The target is a DUF3887 domain-containing protein from Sphingobacterium.

Target sequence: MKEFQRFFNEKKSDEIYRRLSAIYQAKISKEKFSLGMRKFVANVGLMQYFSFVDSASSGYNYTIKFENSDQLFSFLLNNEKQVLRMNFKEGA

Starting binder sequence: SDEDEVEEDVPIEPEGDILYVAYLEYRAGAPGRASFSAELYELRIRDVGRLPRRLRRLARAYLRAR

Predicted structure:
Amino acid sequence: MKEFQRFFNEKKSDEIYRRLSAIYQAKISKEKFSLGMRKFVANVGLMQYFSFVDSASSGYNYTIKFENSDQLFSFLLNNEKQVLRMNFKEGA
Amino acid sequence: SDEDEVEEDVPIEPEGDILYVAYLEYRAGAPGRASFSAELYELRIRDVGRLPRRLRRLARAYLRAR
Repeated sequence: MKEFQRFFNEKKSDEIYRRLSAIYQAKISKEKFSLGMRKFVANVGLMQYFSFVDSASSGYNYTIKFENSDQLFSFLLNNEKQVLRMNFKEGA
Repeated sequence: SDEDEVEEDVPIEPEGDILYVAYLEYRAGAPGRASFSAELYELRIRDVGRLPRRLRRLARAYLRAR
């Protein structure tokens, strides 16, 4: 998570994209991913801190405090530590 | 600008009886009211009904068009 926070706050969407699985990268372009991620970054602001909640079959779950939003963040890794799924949802 | 929405983009390319569903979504209603998802699902074509509802509809539409 600390590396992710750094890439997020430095607006390095291309570095986050490279952490996604190779199959995902073959289907969704860097340009489309980066556009969506940069819009999200602009909306929620800098990531201030995060807290681990749990891990389940759906992956790892965190709460994240951004400048403008509180979010629930989930991600799932494959055996090569590549990101299969990530999502941010507004949460309490 | 009011164009803070990225529509879902699901390039589906089955390989044999394995279906890969790639998903990208950004939605925002207001500042601080946003969501973002980047997800890959790998499943047998028979198991398409186990996808989240929105992904299931897209996968089934794709399979019908083939």

All structures and binding effects described here are model predictions, and experiments might show something different.

The first candidate changed binder tyrosine 41 to phenylalanine, and its complex with the target was predicted to be about as tight as that of the starting design. Tyr41, in the binder's third strand, lay against target Arg85, and phenylalanine did the same. The ring apparently supplied this contact without help from the hydroxyl. The starting design remained the baseline.

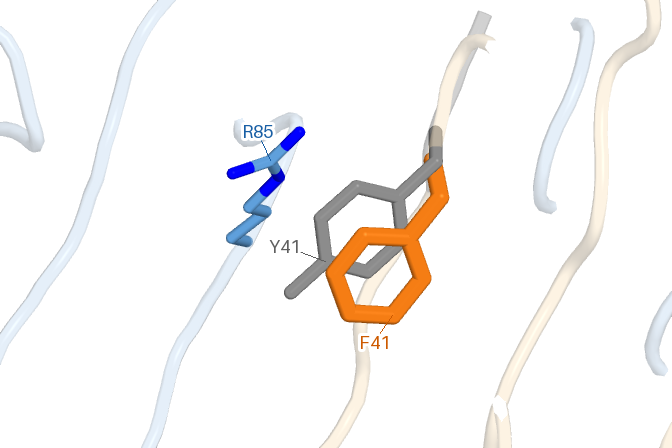
Binder tyrosine 41 to phenylalanine beside target Arg85, with the old side chain in gray, the new one in orange and the target in blue. Each close-up shows one of several predicted models, with close polar atoms joined by dashes; the discussion ignores those that don't recur across predictions.

For glutamate 39 to aspartate, in the same strand, the predicted verdict on binding was neutral. The shorter acid kept the contact with target Arg85 and added a hydrogen bond to target Asn87. Either acid seemed to suit this polar patch, and the extra bond brought no evident benefit, so the mutation was not kept.

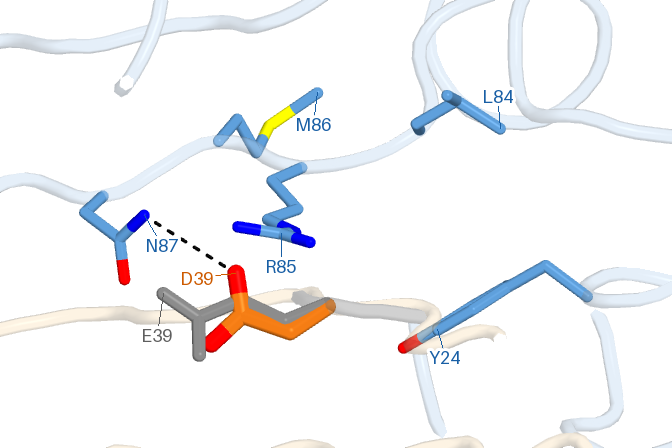
Binder glutamate 39 to aspartate, with target Arg85, Asn87 and their neighbors.

Changing phenylalanine 36 to alanine together with tyrosine 41 to glutamate appeared unfavorable to binding in the model. Binder Phe36 had rested among target Phe33, Gly36, Met37, Phe40 and Phe88, while its backbone paired with that of Phe88. Alanine would leave most of that hydrophobic site empty, and glutamate would remove the ring lying on target Arg85. The candidate could not be placed reliably on the target, and the cost could not be divided between the mutations.

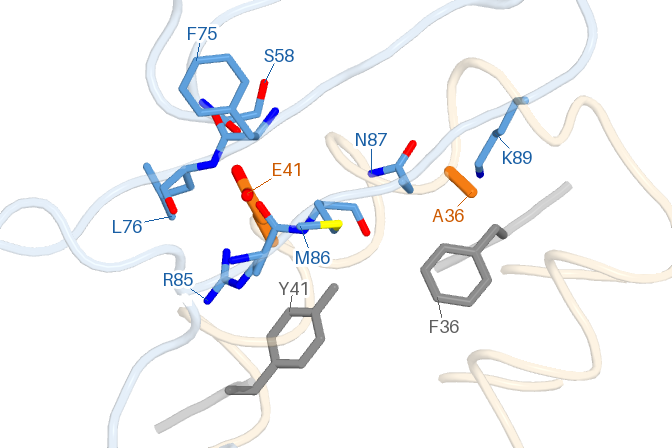
Binder phenylalanine 36 to alanine and tyrosine 41 to glutamate, laid onto the earlier design's pose, with target residues including Arg85, Met86 and Asn87.

Following the mutation of tyrosine 20 to aspartate, the complex showed weaker predicted binding. Tyr20, in the binder's second strand, had covered target Ile23. The model gave no trustworthy arrangement for the new complex, but a short, charged side chain would plausibly be a poor replacement for a ring against an isoleucine.

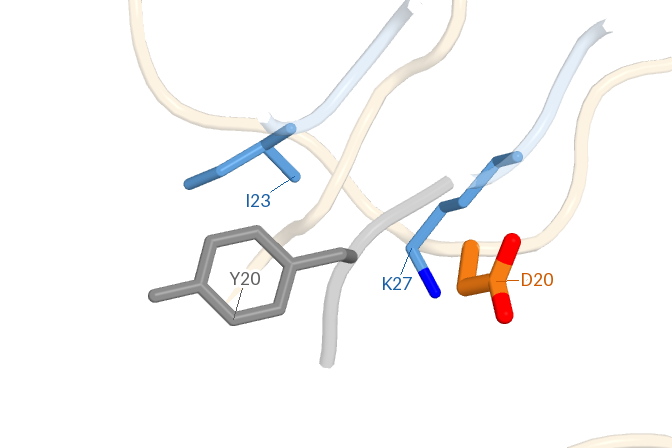
Binder tyrosine 20 to aspartate, laid onto the earlier design's pose, with target Ile23 and Lys27.

The complex formed with serine 37 changed to phenylalanine was predicted to be looser than the baseline. Binder Ser37 had only grazed target Met86 and Asn87, but it lay between Phe36 and Ala38, whose backbones paired with the target's strand. A bulky ring may have crowded that pairing, although the candidate's placement was too uncertain to show it.

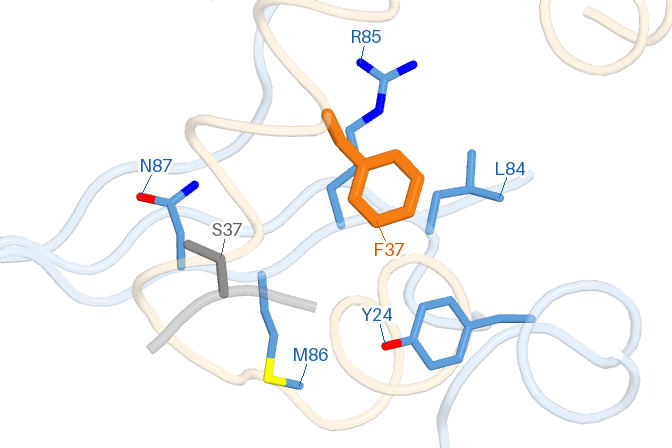
Binder serine 37 to phenylalanine, laid onto the earlier design's pose, with target Arg85, Met86, Asn87 and their neighbors.

Looking at serine 35 to leucine combined with glutamate 39 to proline, the computed verdict was unfavorable. Binder Ser35 had made only marginal contact with target Phe40, Phe88 and Lys89, while Glu39 had lain on target Arg85. Proline lacks a backbone amide hydrogen and fits poorly within a strand, so it may have disturbed the pairing on either side. No dependable bound structure emerged, and the leucine could also have contributed. The starting design was still the baseline.

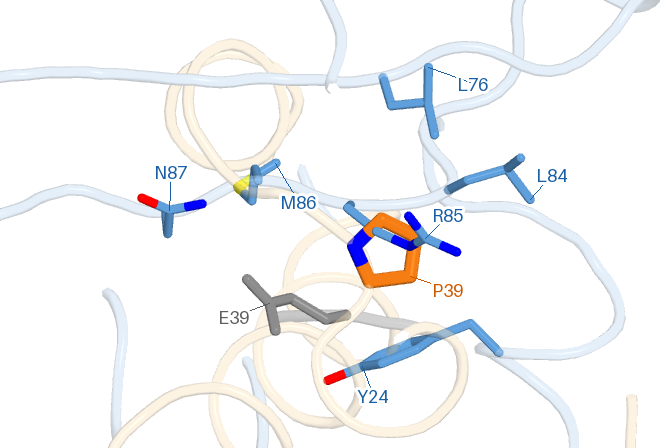
Binder glutamate 39 to proline, laid onto the earlier design's pose, with target residues including Leu84, Arg85, Met86 and Asn87.

Proline 31 to arginine, when placed in the baseline, appeared strongly favorable to predicted binding. Pro31, in the loop between the binder's second and third strands, had brushed target Asn43, and the arginine held no consistent contact with the target. The gains lay elsewhere: binder Glu5 and Glu7 formed salt bridges with target Lys39, and binder Glu13 settled against target Lys27. Meanwhile, the backbone hydrogen bond from binder Ala30 to target Asn43 and the salt bridge from binder Arg33 to target Glu90 were lost. Removing the rigid proline may have let the sheet sit differently, bringing its acidic first strand toward the target's lysines. This candidate became the baseline.

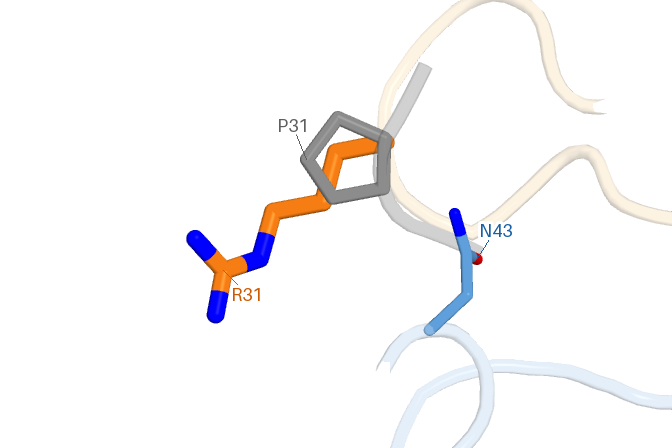
Binder proline 31 to arginine, with target Asn43.

After tyrosine 23 was changed to methionine and tyrosine 41 to phenylalanine, the complex showed impaired binding in the model. Binder Met23 kept the backbone hydrogen bond to target Tyr24, and Phe41 stayed on target Arg85. The first strand, however, rearranged its contacts. Binder Val6 met target Lys32, Leu35 and Gly36, while Glu5 and Glu7 lost their salt bridges to target Lys39 and Asp9 left target Ile28. Phe41 had been neutral in the starting design, which cast suspicion on Met23, though it was never tested alone. Neither mutation was retained.

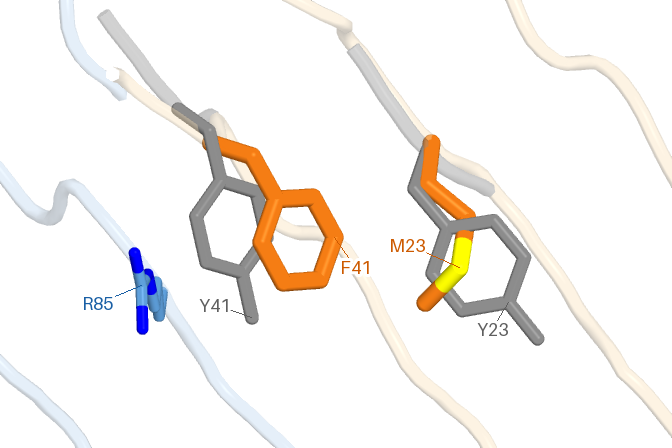
Binder tyrosine 23 to methionine and tyrosine 41 to phenylalanine, with target Arg85.

With proline 11 changed to glutamate, the complex was predicted to be tighter than the baseline. Both residues lay against target Lys27 and Ile28 from the binder's first strand. Farther away, binder Ala30 regained its backbone hydrogen bond to target Asn43, and Arg31 came to rest on target Asn68. Glutamate may have made a more regular strand than proline, and its charge would suit the nearby lysine, although it formed no salt bridge. Glu11 joined Arg31 in the baseline.

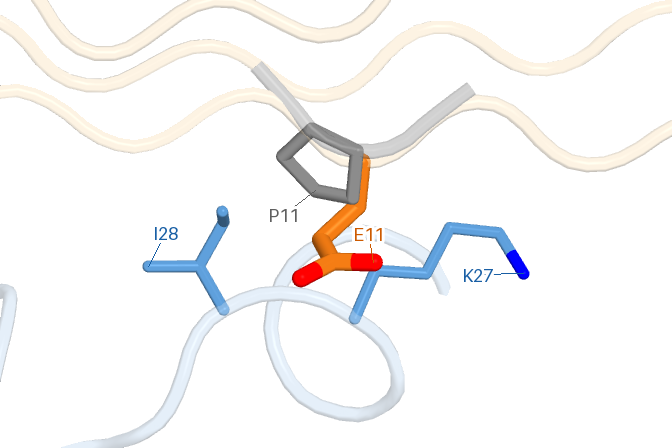
Binder proline 11 to glutamate, with target Lys27 and Ile28.

For glutamate 42 to proline, the modelled verdict on binding was unfavorable. Glu42, late in the binder's third strand, had scarcely reached target Ile23. Proline made contact with target Leu84, as did binder Leu40, and the backbone of binder Arg33 gained a hydrogen bond to target Asn43. These added contacts did not explain the decline, which may instead have reflected strain from a proline in the strand. The baseline kept Glu42.

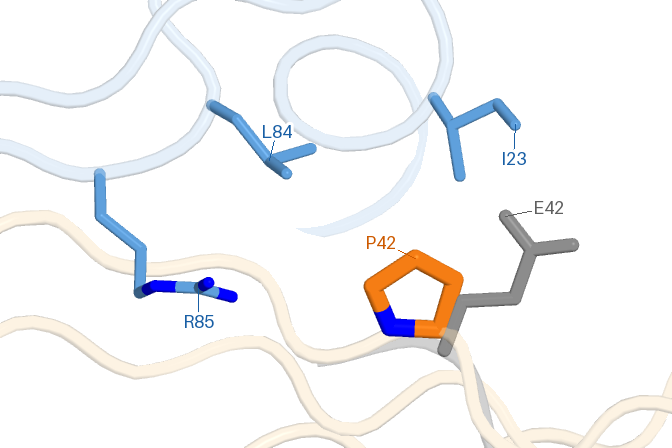
Binder glutamate 42 to proline, with target Ile23, Leu84 and Arg85.

Glutamate 7 to valine, introduced with glutamate 39 to aspartate, seemed favorable to predicted binding. Binder Val7 gave up the salt bridge to target Lys39 but spread across Lys32, Leu35, Gly36 and Lys39 on the target's helix. Valine favors strands, and it could suit a surface made of a leucine, an exposed glycine and the hydrocarbon stems of lysines. Binder Asp39 touched target Arg85 and hydrogen-bonded to Asn87, as Glu39 already did in this baseline. Elsewhere, binder Phe36 gained contact with target Met86, and Asp9 lost a salt bridge to target Lys32. The earlier neutral result for Asp39 pointed toward valine as the likelier cause, but valine was not tested separately. Both mutations entered the baseline.

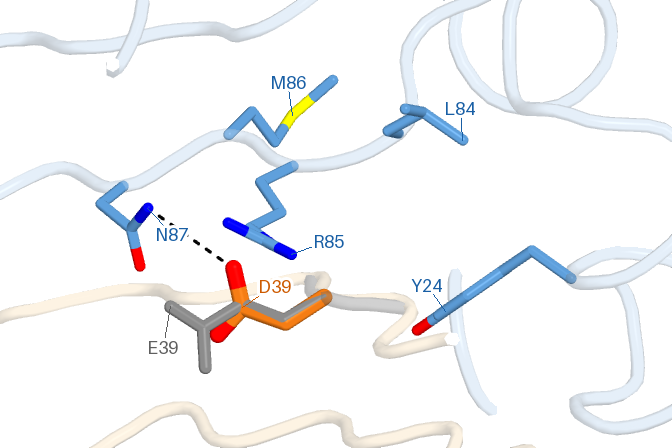
Binder glutamate 39 to aspartate, with target Arg85, Asn87 and the surrounding residues.

Following glycine 32 to arginine, the complex showed poorer predicted binding. The backbone of Gly32, in the binder's loop, had hydrogen-bonded to target Asn43 and Ser69, whereas arginine only skimmed target Glu90. Binder Ala30 also lost its bond to Asn43, and Arg31 left target Asn68. New hydrogen bonds from binder Arg33 to target Asn68 and Glu90 apparently did not compensate. The loop may have needed a backbone shape that glycine adopts most easily, and the mutation was dropped.

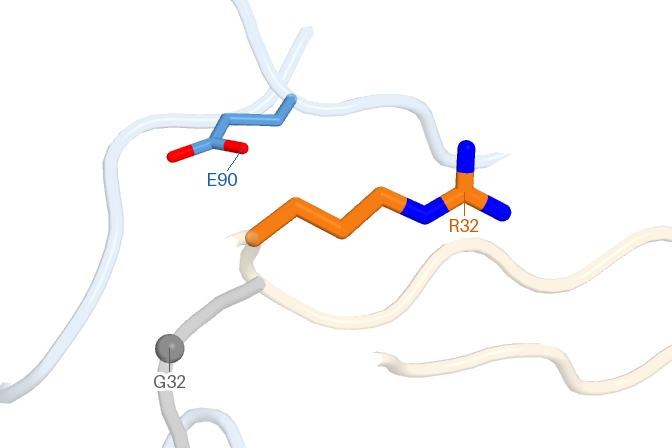
Binder glycine 32 to arginine, with the old binder laid onto the new pose and target Glu90 drawn.

The complex bearing alanine 30 to glycine was computed to be looser than the baseline. This residue, at the end of the binder's second strand, kept its backbone hydrogen bond to target Asn43, so the contacts offered no explanation. A second glycine so near the turn may have made it too flexible. Ala30 stayed.

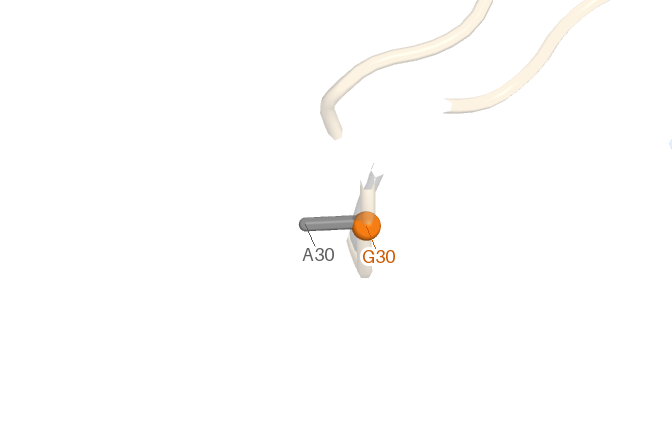
Binder alanine 30 to glycine, with no target residue close enough to be drawn.

Looking at glycine 32 to glutamate, the predicted verdict was unfavorable. The backbone bonds to target Asn43 and Ser69 gave way to a glancing contact with target Glu90, and binder Ala30 and Arg31 again lost their holds on target Asn43 and Asn68. Since opposite charges disrupted the same contacts, the problem was probably the loss of glycine itself. The baseline was unchanged.

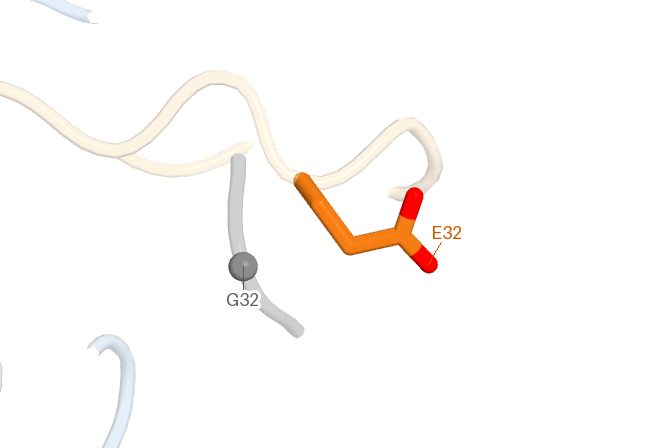
Binder glycine 32 to glutamate, with the old binder laid onto the new pose and no target residue near enough to be drawn.

Arginine 33 to proline, placed in the baseline, appeared to weaken binding in the model. In this baseline Arg33, at the start of the binder's third strand, formed a salt bridge with target Glu90. Proline still touched Glu90 but could not pair with its charge. The neighboring loop also loosened, with binder Ala30 and Gly32 losing their bonds to target Asn43 and Arg31 leaving target Asn68. Both the missing charge and the constrained backbone may have mattered, and the candidate was set aside.

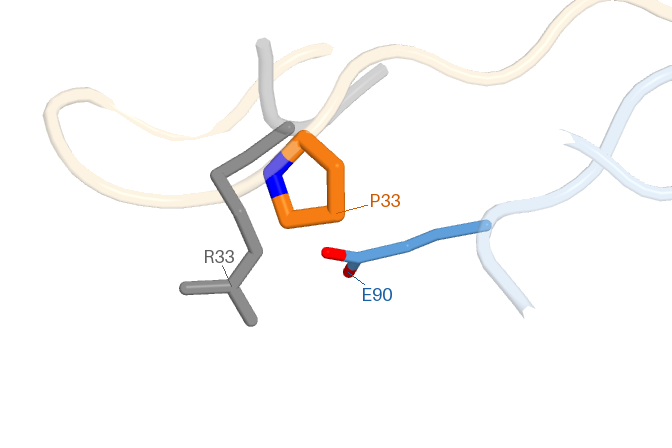
Binder arginine 33 to proline, with target Glu90.

After glutamate 8 and tyrosine 20 were both changed to asparagine, the complex showed severely impaired predicted binding. Position 8, in the binder's first strand, was only in faint contact with target Lys32 before and after. Binder Tyr20 had covered target Ile23 and Lys27, while Asn20 hardly reached Ile23. Together with the earlier aspartate result, this suggested that a small polar residue could not replace the ring, although losing the charge of Glu8 may have added to the large drop. Neither mutation was carried forward.

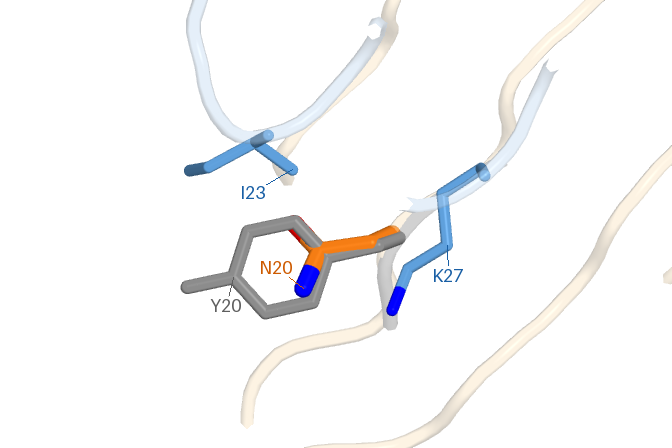
Binder tyrosine 20 to asparagine, with target Ile23 and Lys27.

With tyrosine 26 changed to phenylalanine, the complex was expected to be looser than the baseline. Either ring, projecting from the binder's second strand, lay on target Gly36, Lys39 and Phe40. No lost contact accounted for the result, though the hydroxyl may have suited the partly polar edge of this site. Tyr26 was kept.

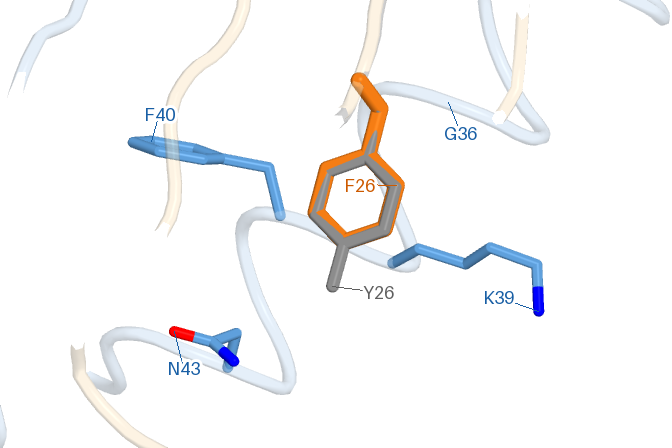
Binder tyrosine 26 to phenylalanine, with target Gly36, Lys39, Phe40 and Asn43.

For arginine 33 to alanine, the computed verdict was unfavorable. The salt bridge to target Glu90 disappeared, leaving only slight contact with target Asn43 and Glu90, and binder Ala30 lost its bond to Asn43. Alanine lacks proline's backbone constraint, so the two results together suggested that the arginine side chain itself helped to secure this end of the interface. It stayed in the baseline.

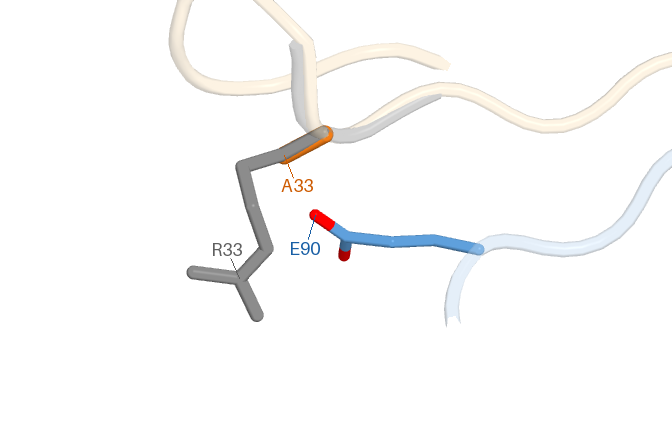
Binder arginine 33 to alanine, with target Glu90.

Glutamate 5 to aspartate seemed inconsequential for predicted binding. The shorter residue in the binder's first strand no longer lay along target Lys39 but preserved the salt bridge to it. Side-chain length apparently mattered little while the charge remained, and the baseline kept Glu5.

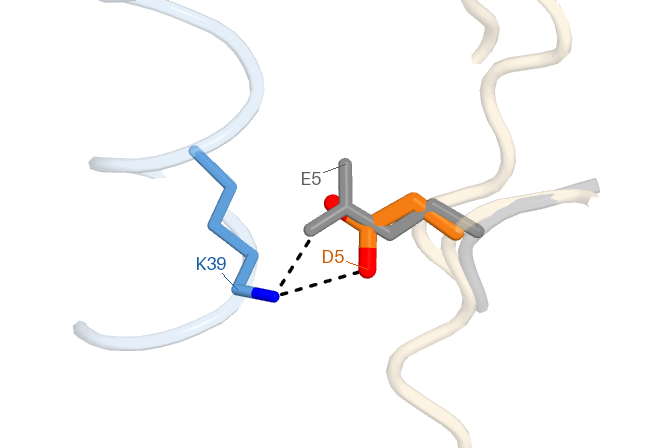
Binder glutamate 5 to aspartate, with target Lys39.

The best design therefore carried glutamate 7 to valine, proline 11 to glutamate, proline 31 to arginine and glutamate 39 to aspartate. It was predicted to bind far better than the starting design, with a confidently modelled interface.

Final binder sequence: SDEDEVVEDVEIEPEGDILYVAYLEYRAGARGRASFSADLYELRIRDVGRLPRRLRRLARAYLRAR

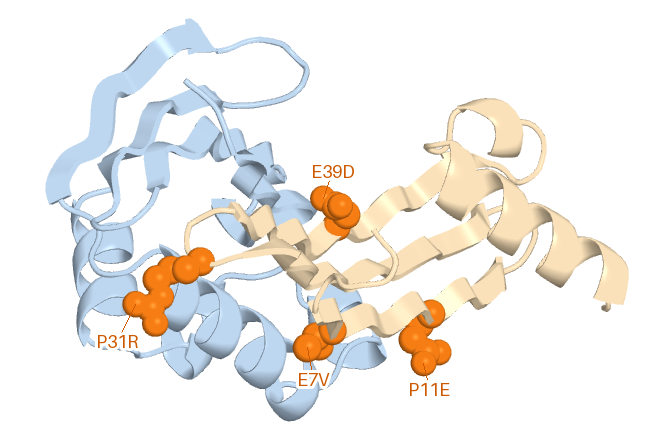
The whole final complex, with the target in pale blue, the binder in pale orange and the side chains that differ from the start as orange spheres.

Overall, the predictions favored a binder whose third strand paired with the target's backbone at Leu84, Met86 and Phe88 while its sheet covered the adjoining helices with nonpolar side chains. Binder Phe36 filled the site around target Phe33, Met37 and Phe40, supported by Ala22, Leu24, Ala34, Ala38 and Leu40, although none of these was varied alone. Tyrosine was preferred at binder position 20, over target Ile23 and Lys27, and at position 26, over target Lys39 and Phe40. Either tested ring served at position 41, and either acid at position 39.

Around that core, the predictions favored an acidic first strand facing target Lys27, Lys32 and Lys39, with glutamate at binder position 11, either acid at position 5 and probably valine at position 7. At the turn they favored Ala30, Arg31 in place of proline, Gly32 for its backbone bonds to target Asn43 and Ser69, and Arg33 opposite target Glu90. They argued against small polar residues at position 20, a bulky ring at position 37, side chains at position 32, and prolines in the binder's strands or turn.